# Changing a minibinder's interface with a DUF952 protein

The target is a DUF952 domain-containing protein from Actinomycetota, and the sequence used here may be one domain of it. The binding site combines helix and strand surfaces with loops, one of them rich in proline.

Target sequence: MIWHIALKTDWVDAQAVGDYCVSTRGMTLDEVGYIHCSKPEQIEGVAERFYSDLSELLLLEIDPDLVDADIIDEPPAPGVEELFAHIYGPLPIAAVRSVRQWTKSETGWQLPDQGPESAAALSEPFSA

Starting binder, 89 residues: SRRKRYRMADGRVLTGAEVVEAFIERLNDPEVLDYFYLFLEKWVREGGLTESERELVEEFFEIMNSSEGYEVKRRRLREVWERYRERNR

Predicted starting complex, target first:
């Protein structure tokens, strides 16, 4: 499974359309060329780096077998060895297996030791 | 001694200025900007920058630290880089 950090408003808008087309906060799939995704162990670092000003996020659990677009593991920037998954096309709502609410703690963006699956689930996602 | 070069994940070995150009080409992605900032800090710290390179990086930091929206920052970063390249051909 791969994961995407989402804003609630972007997820709600995607449910009305059937596809999620946000690359990262404030930038669309079309503007960037791919959707930023994370492996479970990468999620806390991404949240601290890019979402330190927020206190609430969603975690989208993505089944990669349900995504028709290419998914490429690649460096997020020049000179970086760590690989992140990028989805080169729309993310169908049906590929999102679960949606978890994630609230920033007093010590920062932290997940339970069991990872993102342990974050609180929203009341039943708008699932396929 | 020779000025520091930087190894990319694909094995290429680049000068600091070549790394800057690689970042500029990727600024369609706003998450790249934070990595660019980190690289610039590294380059200033250990890269043996010329005076013109130091001035370039100071302009980059001023833009990156501004309250401007990302699209404005991207445009200004690209303009500063283009001006620097023309001056240093």
């Amino acid at each position: 499974m791969i994961w995407h950090i989402a804003l609630k408003t972007d997820w709600v808008d995607a449910q009305a359309v059937g596809d999620y087309c946000v690359s990262t906060r404030g930038m669309t799939l079309d503007e960037v060329g791919y959707i930023h995704c994370s492996k479970p162990e990468q999620i806390e670092g991404v949240a601290e780096r890019f979402y330190s000003d927020l206190s609430e996020l969603l975690l989208l659990e993505i089944d990669p077998d349900l995504v028709d677009a290419d998914i490429i593991d690649e460096p997020p920037a020049p000179g970086v060895e760590e690989l992140f998954a990028h989805i080169y096309g729309p993310l169908p709502i049906a590929a999102v297996r679960s949606v978890r609410q994630w609230t920033k703690s007093e010590t920062g963006w932290q997940l339970p030791d069991q990872g993102p699956e342990s974050a609180a689930a929203l009341s039943e996602p708008f699932s396929a | 001694s020779r000025r520091k070069r930087y190894r990319m994940a694909d094995g290429r070995v680049l000068t600091g200025a070549e790394v800057v150009e690689a970042f500029i080409e990727r600024l369609n992605d706003p998450e790249v900007l934070d990595y660019f900032y980190l690289f610039l800090e590294k380059w200033v710290r250990e890269g043996g920058l010329t005076e013109s390179e130091r001035e370039l990086v100071e302009e980059f930091f001023e833009i990156m630290n501004s309250s401007e929206g990302y699209e404005v920052k991207r445009r200004r970063l690209r303009e500063v880089w283009e001006r620097y390249r023309e001056r240093n051909r």

All structures and binding effects here are evaluated by computer, and none is measured. Each step changes the reference, meaning the best design so far, and is compared with it.

## Step 1. Ala9 to Ser and Asp29 to Asn

Both changes are in binder loops. Ala9 only grazes the target's Pro75 and Val80. Asp29 rests against the target's Val32, Tyr34 and His36 and hydrogen-bonds to the last two.

The variant looks like a worse binder than the reference in the prediction, and it is dropped. No reliable bound pose emerges, so its contacts cannot be read. An amide may be a poorer partner than a carboxylate for Tyr34 and His36, but the serine could also be responsible.

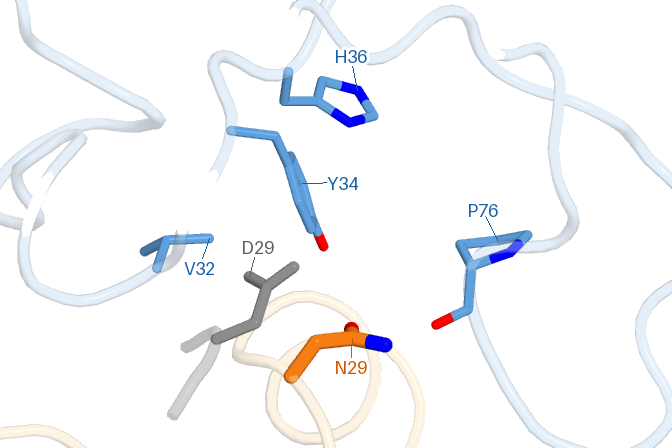
Asp29 to Asn beside the target's Val32, Tyr34, His36 and Pro76, with the old side chain gray, the new one orange and target residues blue. Here and below, any dashes link polar atoms that lie close in one sampled model; the text goes by what most predictions agree on, which may be fewer bonds.

## Step 2. Leu38 to Asp and Glu71 to Lys

Leu38 sits in the binder's helix 2 and Glu71 in helix 4. Neither has a persistent contact with the target.

From what the model says, the pair likely enhances binding by a large margin, and this variant becomes the reference. Asp38 forms a salt bridge with the target's Arg49, while Lys71 forms one with the target's Glu31 and lies against Met27. Elsewhere, the binder's Asn28 and Tyr35 lose hydrogen bonds to the target's Val32 backbone and Arg49, respectively. Matching the target's charges is a plausible source of the gain, though this step cannot divide the credit.

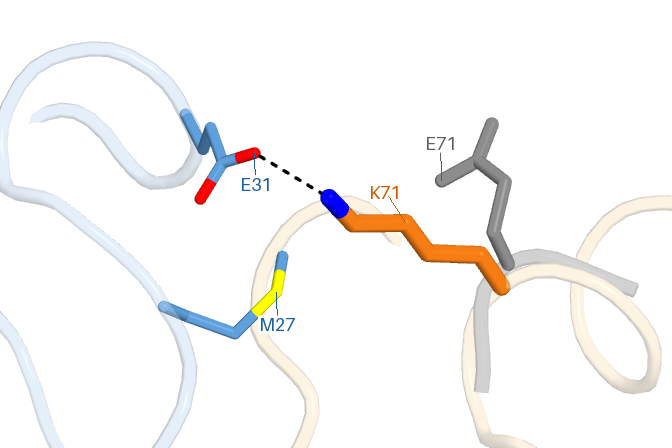
Glu71 to Lys, with the target's Met27 and Glu31.

## Step 3. Phe23 to His

Phe23, in binder helix 1, lies against Ala77 and Pro78 of the target's proline-rich loop.

Against this target, the His23 variant is predicted to be a better binder, and it becomes the reference. His23 keeps the Pro78 contact and gives up Ala77, so the contacts do not explain the gain. A smaller, more polar ring may suit a partly exposed position while still offering proline a flat face.

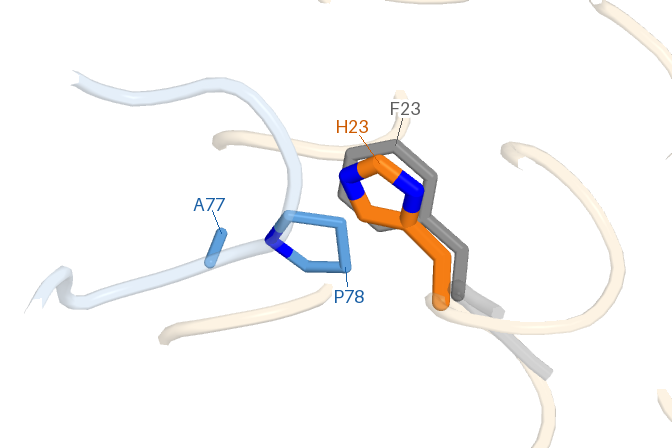
Phe23 to His, with the target's Ala77 and Pro78.

## Step 4. Ala22 to Met and Arg26 to Val

Both residues belong to binder helix 1 and touch the target's Pro78. Arg26 also donates a hydrogen bond to the backbone of the target's Pro76.

In the model, the pair likely disfavors complex formation, so it is not kept. Met22 and Val26 both still touch Pro78, but valine cannot make the side-chain hydrogen bond. That loss, valine's poor fit in helices or the bulk of methionine could each contribute.

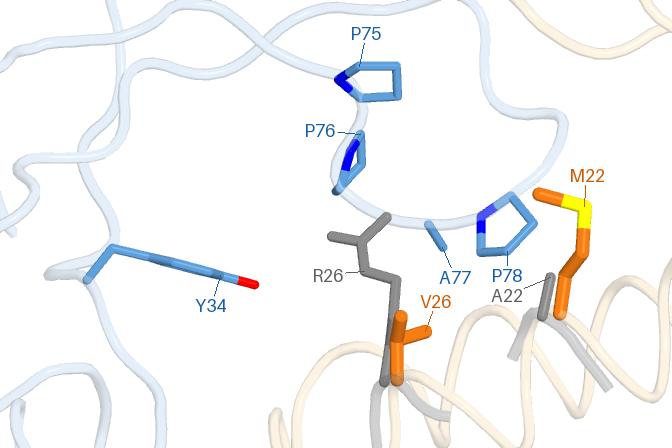
Arg26 to Val and Ala22 to Met, with the target's Tyr34 and Pro75 through Pro78.

## Step 5. Met8 to Tyr and Asp34 to Asn

Met8, in the binder's first strand, covers the target's Pro78 and Gly79. Asp34, in helix 2, leans on the target's Arg49 and Phe50 and forms a salt bridge with Arg49.

These changes probably leave the binder holding the target less tightly, as modelled, and the reference stays. Tyr8 touches the same residues as methionine. Asn34 keeps its neighbors too, but a neutral hydrogen bond replaces the salt bridge, and the binder's Arg26 loses its bond to the target's Pro76. Weaker charge pairing with Arg49 is a reasonable explanation, although neither change is isolated.

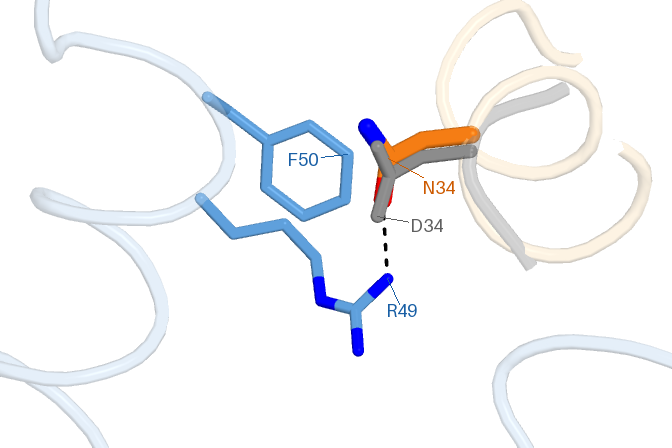
Asp34 to Asn, with the target's Arg49 and Phe50.

## Step 6. Glu31 to Trp

The binder's Glu31, in helix 2, hydrogen-bonds to the target's Thr24 and His36 and sits against both of them and Phe50.

The Trp31 variant looks like a better binder in the prediction and becomes the reference. Tryptophan keeps a hydrogen bond to Thr24, still touches His36 and Phe50, and extends to the target's Val46, Pro76 and Phe84. The large indole seems to fill a mostly hydrophobic pocket that glutamate only enters partway. The gain comes despite losing the His36 hydrogen bond, and despite the binder's Arg26 letting go of the target's Pro76 and Pro78.

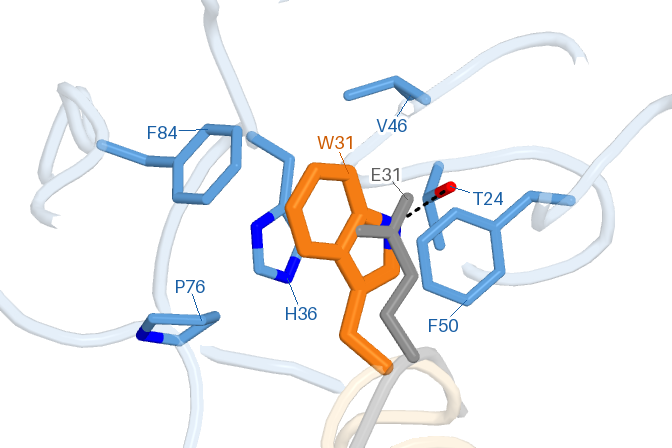
Binder Glu31 to Trp, with the target's Thr24, His36, Val46, Phe50, Pro76 and Phe84.

## Step 7. Asn28 to His

Asn28 lies in the binder loop before helix 2. In the current reference it hydrogen-bonds to the backbone of the target's Glu31 and Val32.

From what the model says, the change likely has no real effect on binding, and Asn28 stays. His28 rests against the target's Val32 without those hydrogen bonds. Either the new packing compensates for them or they contribute little.

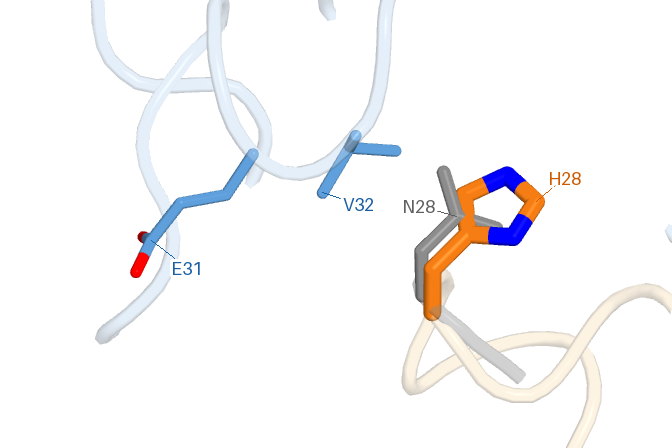
Asn28 to His, with the target's Glu31 and Val32.

## Step 8. Asp29 to Gly and Trp31 to Tyr

The binder's loop residue Asp29 touches the target's Val32 and hydrogen-bonds to Tyr34 and His36. Nearby, Trp31 fills the pocket and bonds to the target's Thr24.

For this target, the variant is predicted to be a much worse binder and is discarded. Gly29 loses the aspartate's contacts and merely brushes the target's Met27. Tyr31 touches Thr24, His36, Val46 and Phe50, but it hydrogen-bonds to Tyr51 instead of Thr24 and misses Pro76 and Phe84. New contacts from the binder's Asn28 to the target's Val32, and from Tyr35 to Phe50, do not compensate. Disturbing neighboring anchors together probably explains the size of the loss.

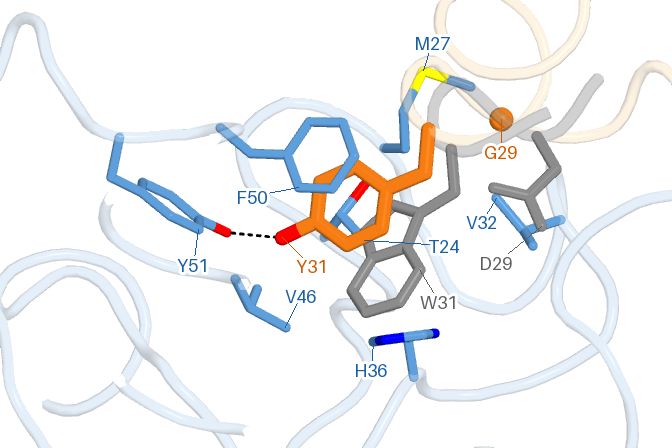
Trp31 to Tyr and Asp29 to Gly, with the target's Thr24, Met27, Val32, His36, Val46, Phe50 and Tyr51.

## Step 9. Arg26 to Tyr and Asp29 to Met

Arg26, in binder helix 1, now only skims the target's Tyr34 and Pro75 through Pro78. Asp29 holds its hydrogen bonds to the target's Tyr34 and His36.

By the calculation, the pair likely disfavors complex formation strongly, and it is dropped. The model finds no dependable pose. Methionine cannot reproduce the carboxylate's bonds, and tyrosine might crowd the target's loop. Asn, Gly and Met at position 29 all appear in poorer designs, which suggests aspartate matters, though each comes with a second change.

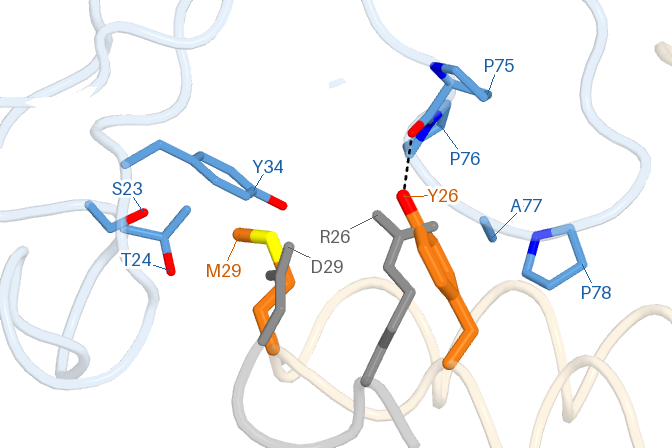
Asp29 to Met and Arg26 to Tyr, with the target's Ser23, Thr24, Tyr34 and Pro75 through Pro78.

## Step 10. His23 to Asn and Tyr35 to Met

His23, in binder helix 1, touches the target's Pro78. Tyr35, in helix 2, lies against the target's Arg49, Pro76, Ala77 and Val80.

The pair probably leaves the binder attached less tightly, according to the model, and is not carried forward. Asn23 still touches Pro78, Met35 keeps the tyrosine's partners and adds Phe50, and the binder's Arg26 regains Pro78. The contacts therefore offer no clear explanation. Both changes remove a ring, and rigid flat surfaces may fit this loop better.

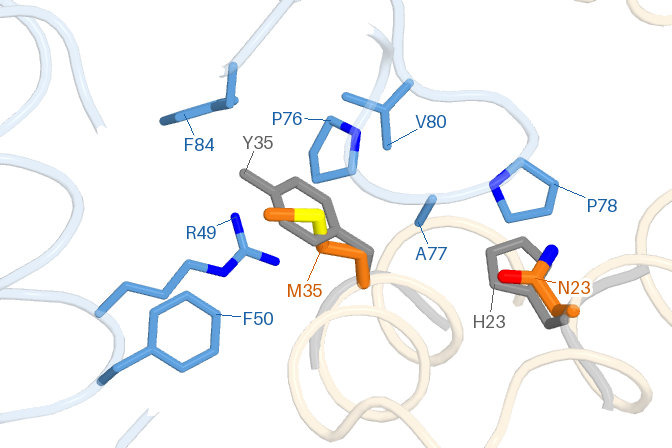
Tyr35 to Met and His23 to Asn, with the target's Arg49, Phe50, Pro76, Ala77, Pro78, Val80 and Phe84.

## Step 11. Lys71 to Met

Lys71, in binder helix 4, touches the target's Met27 and forms a salt bridge with the target's Glu31.

In the prediction, the Met71 variant looks like neither a better nor a worse binder, so lysine stays. Methionine has no lasting target contact. The salt bridge seems to add little, perhaps because water competes for both charges.

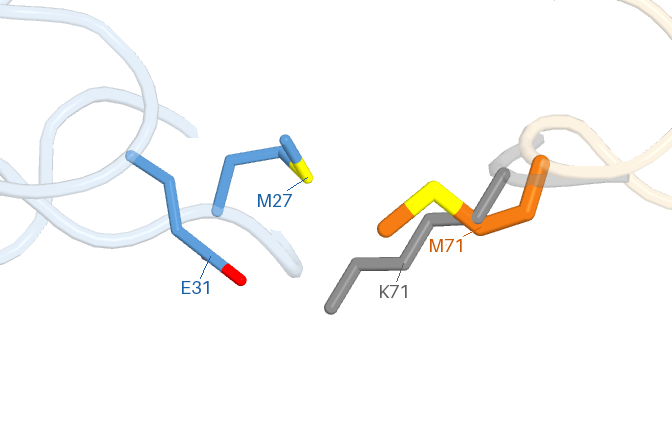
Lys71 to Met, with the target's Met27 and Glu31.

## Step 12. Lys71 to Glu

This change restores the binder's original residue, reversing the charge that pairs with the target's Glu31 beside Met27.

From what the model says, the reversal likely leaves binding about the same, and the reference stands. Glu71 makes no stable contact with the target. This points to Asp38 as the main source of the gain in step 2, although the binder has changed elsewhere since then.

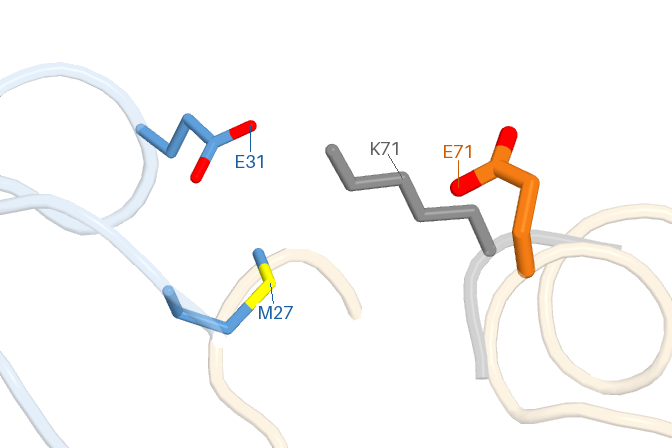
Lys71 to Glu, with the target's Met27 and Glu31.

## Step 13. Met8 to Ser

Met8 reaches from the binder's first strand to the target's Pro78 and Gly79.

With this target, the Ser8 variant is expected to be a worse binder, and it is set aside. Serine makes no sustained contact. It is probably too short and polar to cover the tip of the loop as methionine does.

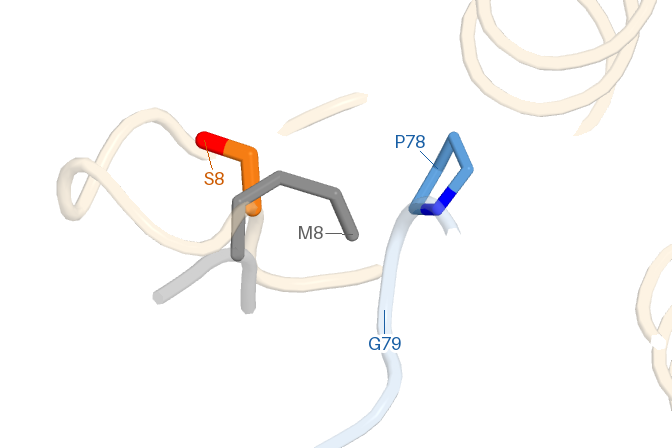
Met8 to Ser, with the target's Pro78 and Gly79.

## Step 14. Met8 to Ser and Trp31 to Phe

The change at Met8, which covers the target's Pro78 and Gly79, is now combined with one at Trp31, which occupies the pocket beside the target's Thr24.

As computed, the pair likely disfavors complex formation to a large degree, and it is not kept. Ser8 again loses touch with the target. Phe31 contacts Thr24, His36, Val46 and Phe50, but lacks the hydrogen bond and falls short of Pro76 and Phe84. The loss exceeds that of Ser8 alone, suggesting that a smaller aromatic ring cannot stand in for indole.

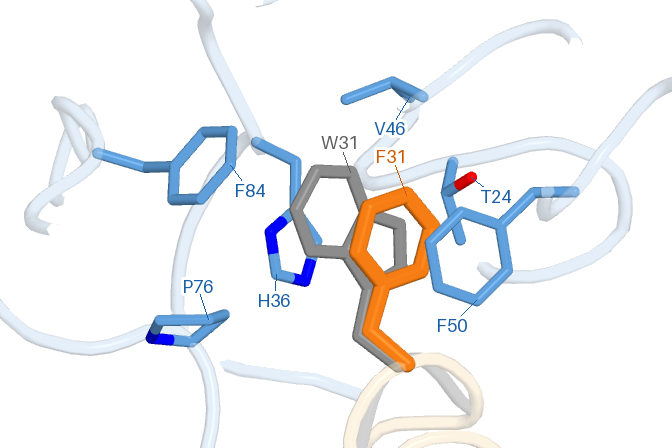
Trp31 to Phe, with the target's Thr24, His36, Val46, Phe50, Pro76 and Phe84.

## Step 15. Pro30 to Phe and Trp31 to His

Pro30 opens binder helix 2 and rests on the target's Thr24 and Met27. Trp31 follows it, bonding to Thr24 and reaching into the pocket.

In the model, these changes probably leave the binder gripping the target less tightly, so the reference stays. Phe30 adds contacts with the target's Arg25 and Phe50, and the binder's Arg26 recovers its bond to the Pro76 backbone. His31 preserves the Thr24 hydrogen bond but loses Val46, Pro76 and Phe84. An underfilled pocket would fit the other replacements of Trp31, though removing proline may also unsettle the start of the helix.

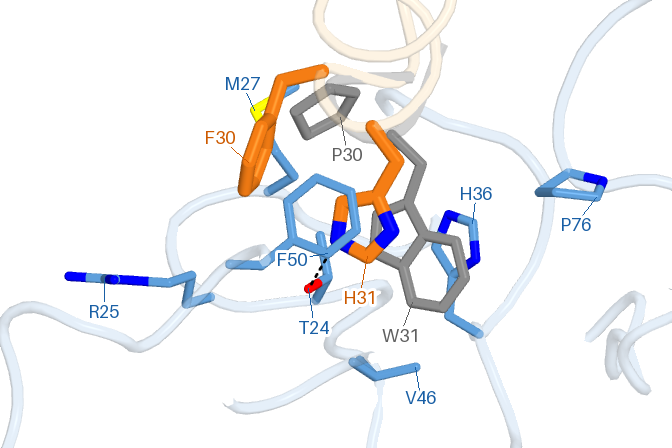
Trp31 to His and Pro30 to Phe, with the target's Thr24, Arg25, Met27, His36, Val46, Phe50 and Pro76.

## Step 16. Lys71 to Asn

The binder's Lys71, which contacts the target's Met27 and Glu31, is exchanged for a shorter, neutral side chain.

The Asn71 variant looks about equal to the reference in predicted binding, and lysine is retained. Asparagine has no regular contact with the target. Like methionine and glutamate before it, it suggests that this position contributes little.

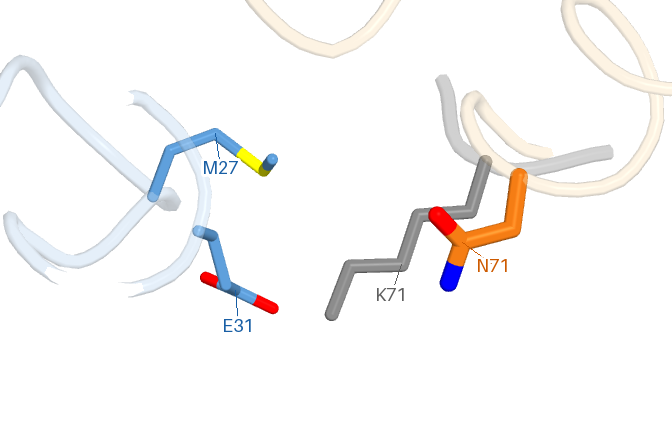
Lys71 to Asn, with the target's Met27 and Glu31.

## The resulting design

The best design is the reference from step 6, carrying Phe23 to His, Glu31 to Trp, Leu38 to Asp and Glu71 to Lys. It is predicted to bind far better than the starting design, and its modelled interface is confident.

Final sequence: SRRKRYRMADGRVLTGAEVVEAHIERLNDPWVLDYFYDFLEKWVREGGLTESERELVEEFFEIMNSSEGYKVKRRRLREVWERYRERNR

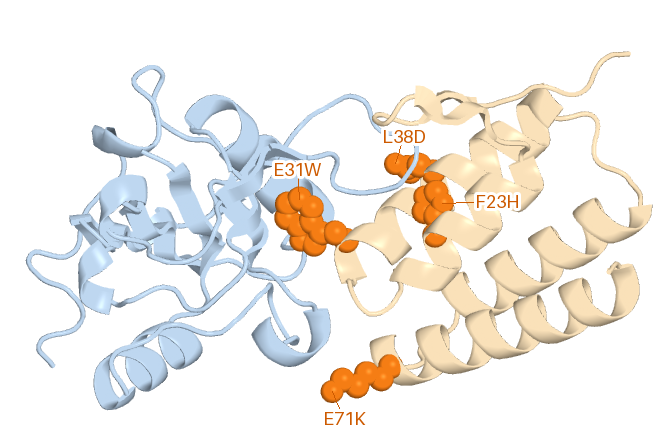
The whole final complex, with the target pale blue, the binder pale orange and the side chains that differ from the start as orange spheres.

## What this target wants from a binder

The predictions favor an interface built around binder helix 2 and the loop before it. Position 31 does best with tryptophan, which bonds to the target's Thr24 while filling the pocket lined by His36, Val46, Phe50, Pro76 and Phe84. Aspartates at 34 and 38 suit the target's Arg49, and aspartate at 29 suits its Tyr34 and His36, although the evidence for these acids comes from paired changes.

Against the target's proline-rich loop, the model favors a long nonpolar side chain such as methionine at binder position 8, histidine over phenylalanine at 23 and, less certainly, tyrosine at 35. Position 71 tolerates varied chemistry, and 28 accepts asparagine or histidine.

The predictions argue against smaller rings at 31, a short polar residue at 8, and removing the charge at 29 or 34. They also caution against judging by contacts alone, since a salt bridge can be dispensable and a variant that touches more of the target can still be predicted to bind less well.